# Mutational analysis of an antibody Fv designed against a DUF7660 protein

The target was a DUF7660 domain-containing protein from a Chitinophagaceae bacterium, and the sequence used may represent a single domain.

Target sequence: MQFPDTNNINSRESFIEFIELLHADLNQNKEKWENSTLETFLETLAQYAKDIQGYYDYSTPGINADTPSWKVFADMLIGASVYE

Starting Fv: VH: EVQLQESGPSLVKPSQTLSLTCSVTGDSRALNFISWIRKFPGNKLEYMGYIYVRESIYYHPSLKSRISITRDTSKNQHYLQLSSVTTEDTATYYCANLIRDYWGEGTLVTVSA VL: DIVLTQSPATLSVTPGDSVSLSCRASQSNEYVFHWYQQKSHESPRLLIKYASELESGIPSRFSGSGSGTDFTLSINSVETEDFGMYFCQQGWENLLTFGGGTKLEIK

Computed backbone of the complex, before any changes:
Amino acid sequence: MQFPDTNNINSRESFIEFIELLHADLNQNKEKWENSTLETFLETLAQYAKDIQGYYDYSTPGINADTPSWKVFADMLIGASVYE
Amino acid sequence: EVQLQESGPSLVKPSQTLSLTCSVTGDSRALNFISWIRKFPGNKLEYMGYIYVRESIYYHPSLKSRISITRDTSKNQHYLQLSSVTTEDTATYYCANLIRDYWGEGTLVTVSA
Amino acid sequence: DIVLTQSPATLSVTPGDSVSLSCRASQSNEYVFHWYQQKSHESPRLLIKYASELESGIPSRFSGSGSGTDFTLSINSVETEDFGMYFCQQGWENLLTFGGGTKLEIK
Repeated sequence: MQFPDTNNINSRESFIEFIELLHADLNQNKEKWENSTLETFLETLAQYAKDIQGYYDYSTPGINADTPSWKVFADMLIGASVYE
Repeated sequence: EVQLQESGPSLVKPSQTLSLTCSVTGDSRALNFISWIRKFPGNKLEYMGYIYVRESIYYHPSLKSRISITRDTSKNQHYLQLSSVTTEDTATYYCANLIRDYWGEGTLVTVSA
Repeated sequence: DIVLTQSPATLSVTPGDSVSLSCRASQSNEYVFHWYQQKSHESPRLLIKYASELESGIPSRFSGSGSGTDFTLSINSVETEDFGMYFCQQGWENLLTFGGGTKLEIK
């Protein structure tokens, strides 16, 4: 499963482009999504949002998930597709 | 209840490969982020590396040439391999999800001729 | 690499005493900083997140403070269940480091 680098998602336009790529990935690679239904995706989105600060602490210092940004929203959506 | 359990041989000879398995039960969400940590004689802890969703893998630089961390989500298992071991690799090895503070019980591996 | 130096290496106390454990980082940085406890024959457990945030389920006699290079774990009125090893941890990825530990033991 390959997703775009979210470091460049910093505007409404780049976020729109990201969503289009995410949708295309669902269509092309549905079997690789852990959460390919609306119910499981939304449930997992909430769970990943709870955990995402812990991941940033270990991988990307200085990102505060409590400060909304296009990157953080995109990261949460990617996590929702694969997080168990 | 979440449980992580390390398993593998307790004695490994120098120059061989140490191979350990981390099995996860209870809450499969623990599988999303597994770190390996070892505790040396004398109580020093060393962070070895992790594997995270989408196969994001990190290895500590001091181990990068010798370490491999992999997983098999269909078996709820993660694996550590450490090649070319010496007696300095004798330690208790832990797998852990540090985001949720879940730790295995640890397994002592002795490297001895 | 960041080196975390914990002092003292061993602290002998009587239950009821109040104590402070020190952890000094070799570099000032913005990395997250945590405290862990490990009792004999047990796995480590998280006590304090982000230098001062008490983890859920941890008794309020534990507290953490500090920033930059100097961090302190305080235990107000040590109980018999508190004896064991205490480790500080800081950093991420290739800089992730644990301190050498402080052993809290009965006098």

The site was largely helical. It combined aromatic residues (Y48, Y55, Y58), acidic residues (D51, D57) and a hydrophobic stretch (I78, V82) leading to the terminal Y83 and E84. Heavy- and light-chain residues carry the prefixes H: and L:, and target residues have none. Numbering runs sequentially along each chain.

All structures and changes in binding described here were computed, and none was measured. Each mutant was built on, and compared with, the best design so far, termed the current lead.

## CDR-H2 and the tyrosine surface

The first mutation, H:S56R, replaced a CDR-H2 serine that only grazed Y55. Following this change, the target was predicted to be bound about as well as by the starting design, which remained the current lead. The arginine lay against Y55 and hydrogen-bonded to it, but CDR-L3 lost some packing on Y58 and S59, which may have offset the gain.

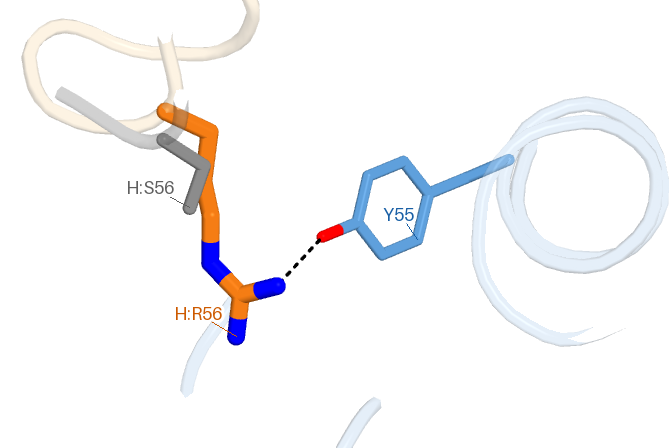
H:S56R beside Y55, with the old side chain in gray, the new one in orange and target residues in blue. The close-ups each come from a single predicted structure, whose polar contacts are dashed; only those that persist from model to model count as bonds in the text.

H:V53L lengthened a CDR-H2 side chain that rested on V82 and Y83. The mutation was computed to be inconsequential and was not retained. Leucine reached the same residues as valine, so its extra carbon apparently found no new surface to cover.

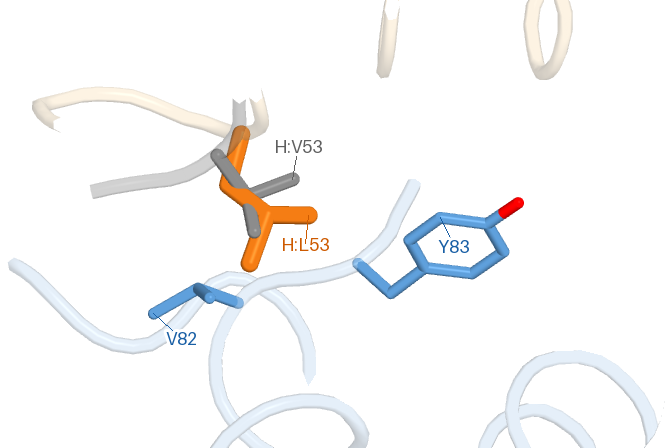
H:V53L with V82 and Y83.

## The heavy chain at the target's C-terminus

In CDR-H1, H:L31R replaced a leucine that made only marginal contact with E84. The prediction was that it strengthened binding, and the mutant became the current lead. The arginine packed against E84 and formed a salt bridge with it, while H:R29 moved its hydrogen bond from Q47 to the E84 backbone. A positive charge probably suited this acidic chain end better than a hydrocarbon did.

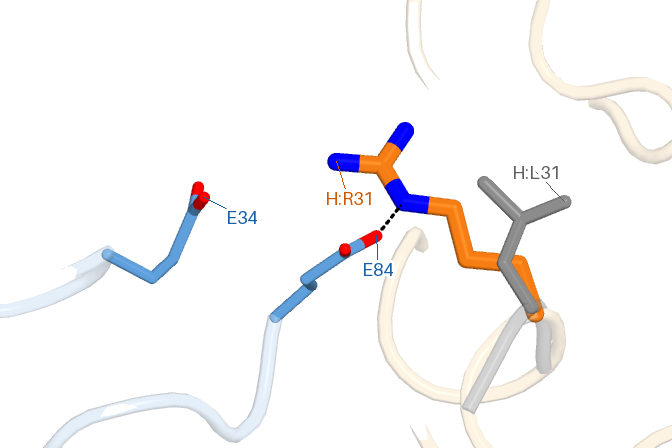
H:L31R with E34 and E84.

The neighboring asparagine, mutated in H:N32D, packed against Y83 and E84 and hydrogen-bonded to the E84 backbone. Once aspartate was in the sequence, predicted affinity was lower, and the mutation was discarded. The backbone hydrogen bond survived, but the packing on E84 was lost, as was a salt bridge between H:R71 and E84. Since the two side chains are nearly identical in shape, charge repulsion was the likely cause.

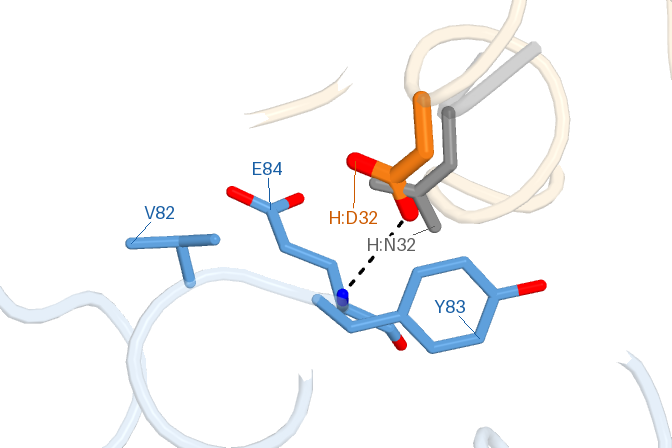
H:N32D with V82, Y83 and E84.

H:V53F placed an aromatic ring where valine contacted V82 and Y83. Modelled affinity stood above that of the current lead, and the mutation was carried forward. Phenylalanine kept those contacts and extended to Y48 and Y55, although H:Y52 lost its hydrogen bond and packing with Y48. The broad ring seemed able to span a cluster of tyrosines that neither valine nor leucine could bridge.

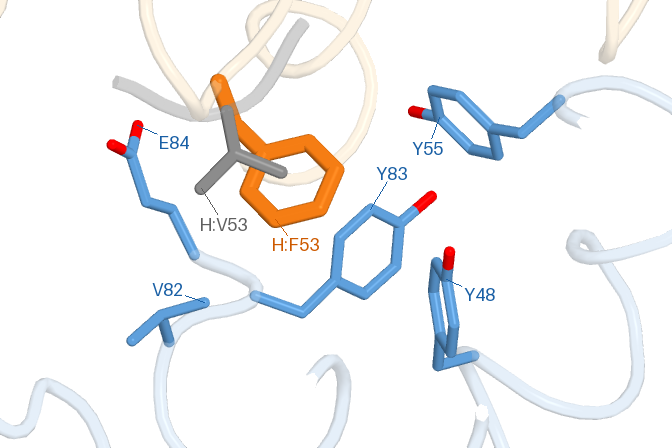
H:V53F among Y48, Y55, V82, Y83 and E84.

The next mutant combined H:R29Q, at a CDR-H1 arginine lying against Q47, with L:E93M, at a CDR-L3 glutamate on the fringe of P61. Applied to the current lead, the pair was predicted to yield a looser binder and was dropped. The glutamine packed on Y83 instead of Q47, and the methionine remained peripheral. Removing a positive charge near an acidic surface was a plausible explanation, but neither mutation was tested alone.

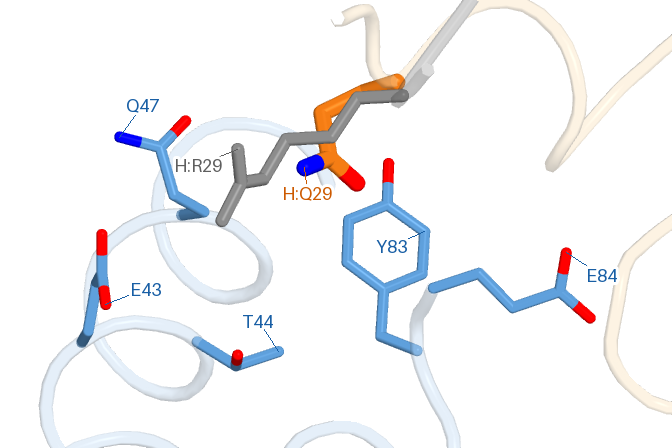
H:R29Q with E43, T44, Q47, Y83 and E84.

## The loops around Y55, D57 and Y58

L:G91N and L:L96V were introduced together in CDR-L3, where the glycine had no persistent target contact and the leucine packed on Y58. Following these mutations, the target was expected to be bound more tightly, and both entered the current lead. The asparagine now lay against Y58, while the shorter valine drew back from it. H:R100 gained packing on D51, and H:L98 and H:I99 lost theirs on Y58. Adding bulk at one position and trimming it at the other may have improved the fit around the tyrosine, although their contributions could not be separated.

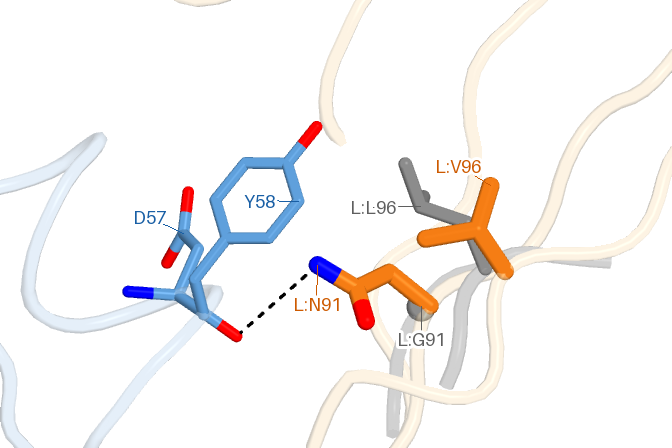
L:G91N and L:L96V with D57 and Y58.

L:V32L altered a CDR-L1 valine set against D57, and the accompanying L:W92G removed a CDR-L3 tryptophan that packed on P61. The pair was computed to be detrimental and was not kept. Leucine still contacted D57, whereas glycine scarcely reached P61. In CDR-H3, H:L98 and H:I99 regained packing on Y58, while H:I99 and H:R100 lost packing on D51. This suggested a shift in the interface but did not show which mutation was responsible.

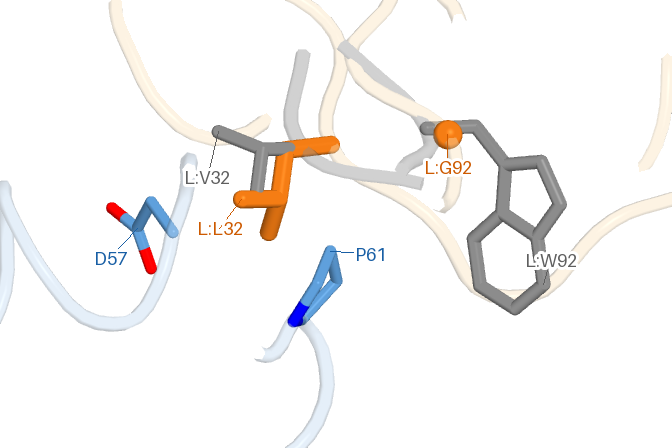
L:V32L and L:W92G with D57 and P61.

H:Y52N replaced a CDR-H2 tyrosine that still packed on Y55 but had not engaged Y48 since the introduction of H:F53. The calculations suggested that it strengthened binding, and the mutant became the current lead. The asparagine itself hardly contacted Y55, and the gains lay elsewhere. Framework residue H:Y47 packed on Y58, H:Y50 hydrogen-bonded to the Y58 backbone, and H:R29 formed a salt bridge with E43. Some packing by H:R31 and H:R100 was lost. Removing a bulky ring next to H:F53 may have allowed the heavy chain to settle more favorably.

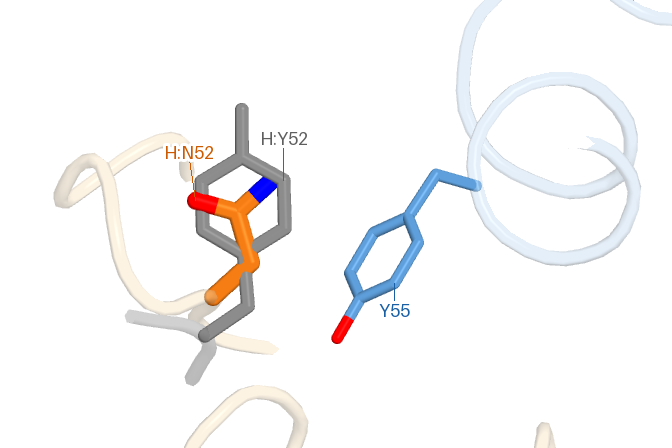
H:Y52N beside Y55.

## The flanks of the site: D51, I78 and P61

Two arginines were then replaced together. H:R54L altered a CDR-H2 residue lying against I78, and H:R100F removed the CDR-H3 partner in a salt bridge with D51. With both in the sequence, predicted affinity was essentially unchanged, and the current lead stood. The leucine only brushed I78 and V82, and the phenylalanine packed against D51. H:R29 gave up its contacts with E43 and E84 and paired with D51, which may have compensated for the missing charge.

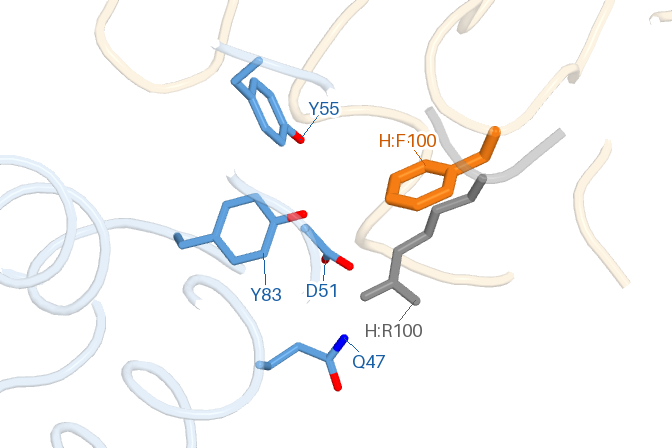
H:R100F with Q47, D51, Y55 and Y83.

L:V32L was next made alone, again replacing the valine against D57. Computed affinity fell below that of the current lead, so valine was retained. Leucine contacted both D57 and P61, but L:Y31 lost its packing on G62, and H:R29 lost its hold on E84. The longer side chain may have wedged the partners out of their preferred orientation, costing more than the added contact was worth.

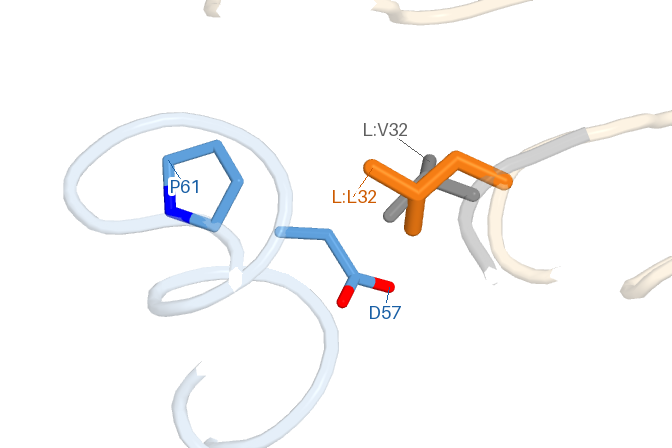
L:V32L with D57 and P61.

Another mutant paired H:R54L, at the arginine against I78, with H:E55D, at a CDR-H2 glutamate with no lasting target contact. It was predicted to yield a binder equivalent to the current lead and was not adopted. Leucine preserved the packing on I78, aspartate stayed clear of the target, and H:R29 gained a hydrogen bond to Q47. Position H:54 appeared to supply mainly nonpolar contact, which either leucine or the stem of an arginine could provide.

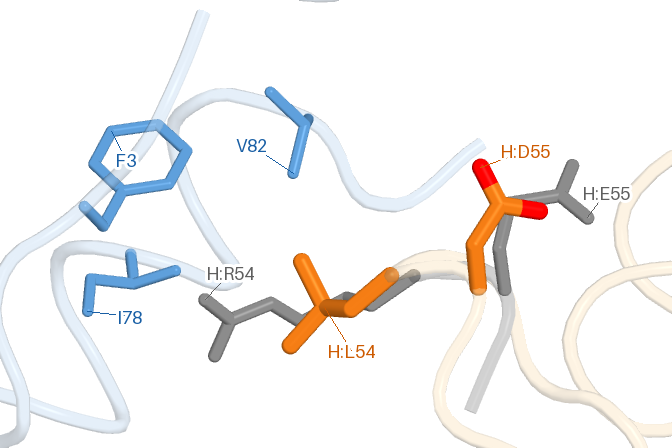
H:R54L and H:E55D with F3, I78 and V82.

L:V32L and L:W92G were revisited in the lead that now carried H:N52, where the valine still met D57 but the tryptophan only skimmed P61. The target was again predicted to be bound less well, and the pair was rejected. Leucine stayed on D57, and glycine was marginal to P61. The hydrogen bond from L:N91 to the D57 backbone disappeared, along with the packing of L:Y31 on G62 and the salt bridge from H:R29 to E43. These losses were consistent with crowding near D57.

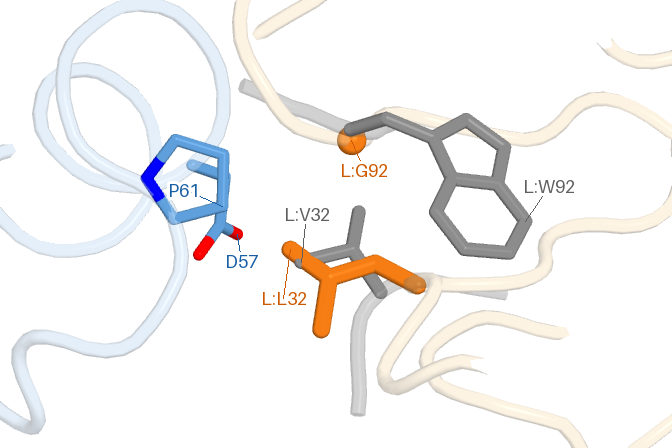
L:V32L and L:W92G with D57 and P61.

H:R54L was also examined by itself, replacing the arginine that lay on I78. Its computed effect was negligible, and the current lead was kept. Leucine made only glancing contact with I78 and V82. The salt bridge from H:R29 to E43 and the hydrogen bond from H:Y50 to Y58 were lost without evident penalty. Together with the earlier double mutants, this indicated that the charge at H:54 was dispensable.

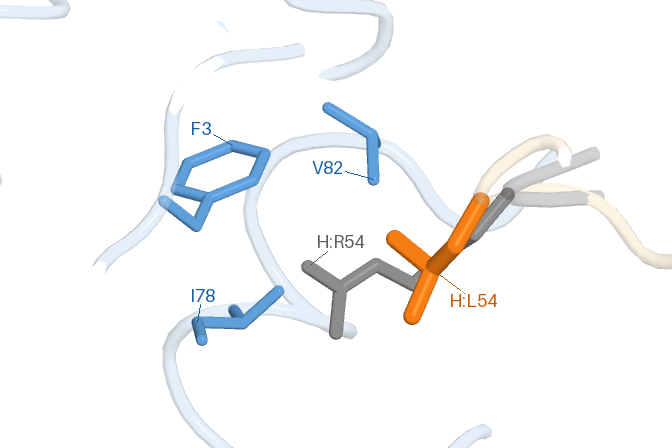
H:R54L with F3, I78 and V82.

L:W92G alone removed the tryptophan at the edge of P61. The prediction was that it left binding about the same, and it was not carried forward. Glycine remained peripheral, and the H:R29 bridge to E43 and the H:Y50 bond to Y58 again disappeared. The tryptophan therefore seemed to contribute little in this lead, pointing to L:V32L as the main liability when the two were combined.

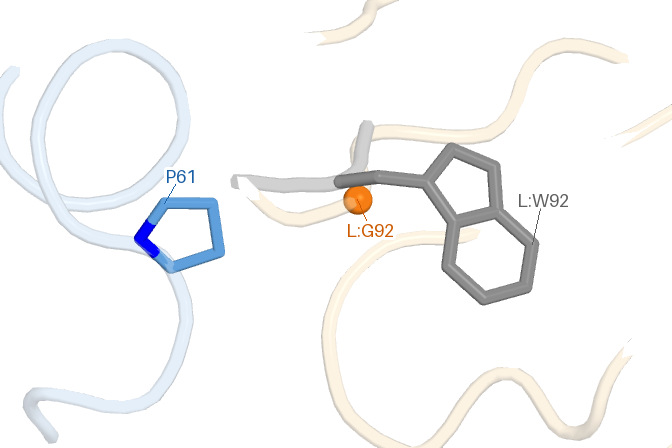
L:W92G beside P61.

## The interface as a whole

The best design carried H:L31R, H:Y52N, H:V53F, L:G91N and L:L96V. It was predicted to bind far better than the starting Fv, and its interface was modelled with confidence.

Final Fv: VH: EVQLQESGPSLVKPSQTLSLTCSVTGDSRARNFISWIRKFPGNKLEYMGYINFRESIYYHPSLKSRISITRDTSKNQHYLQLSSVTTEDTATYYCANLIRDYWGEGTLVTVSA VL: DIVLTQSPATLSVTPGDSVSLSCRASQSNEYVFHWYQQKSHESPRLLIKYASELESGIPSRFSGSGSGTDFTLSINSVETEDFGMYFCQQNWENLVTFGGGTKLEIK

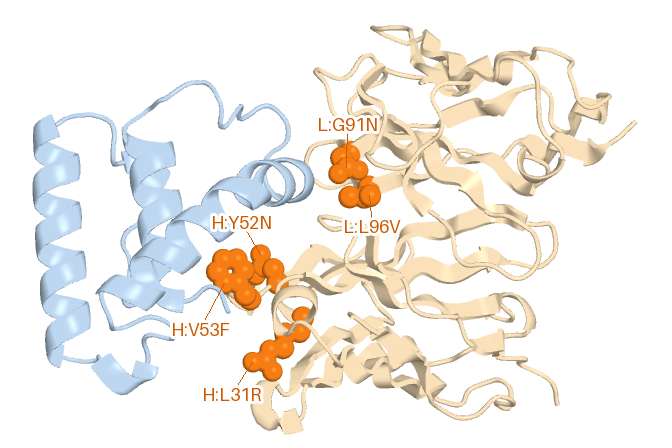
The final complex, with the target in pale blue, the Fv in pale orange and side chains that differ from the start as orange spheres.

The predictions favored a binder that covered the target's tyrosines with aromatic and aliphatic side chains. Phenylalanine at H:53 spanned Y48, Y55, G79, V82 and Y83, and in its presence asparagine was preferred to tyrosine at H:52. Y58 was enclosed by H:F33, H:Y47, H:Y50, H:L98, H:I99, L:N91 and L:V96, with hydrogen bonds from H:Y50 and L:Q89. The adjacent D57 was held by hydrogen bonds from L:Y50 and L:N91 and by the compact L:V32.

The acidic residues favored basic or neutral polar partners, with arginine at H:31 and asparagine at H:32 facing E84. H:R29 paired with E43 and H:R100 with D51, although either bridge could be lost without a predicted cost in some mutants. Positions H:54, H:55, H:56 and L:92 tolerated the substitutions tried. The changes most clearly disfavored by the predictions were a negative charge at H:32, beside E84, and the longer leucine at L:32, against D57.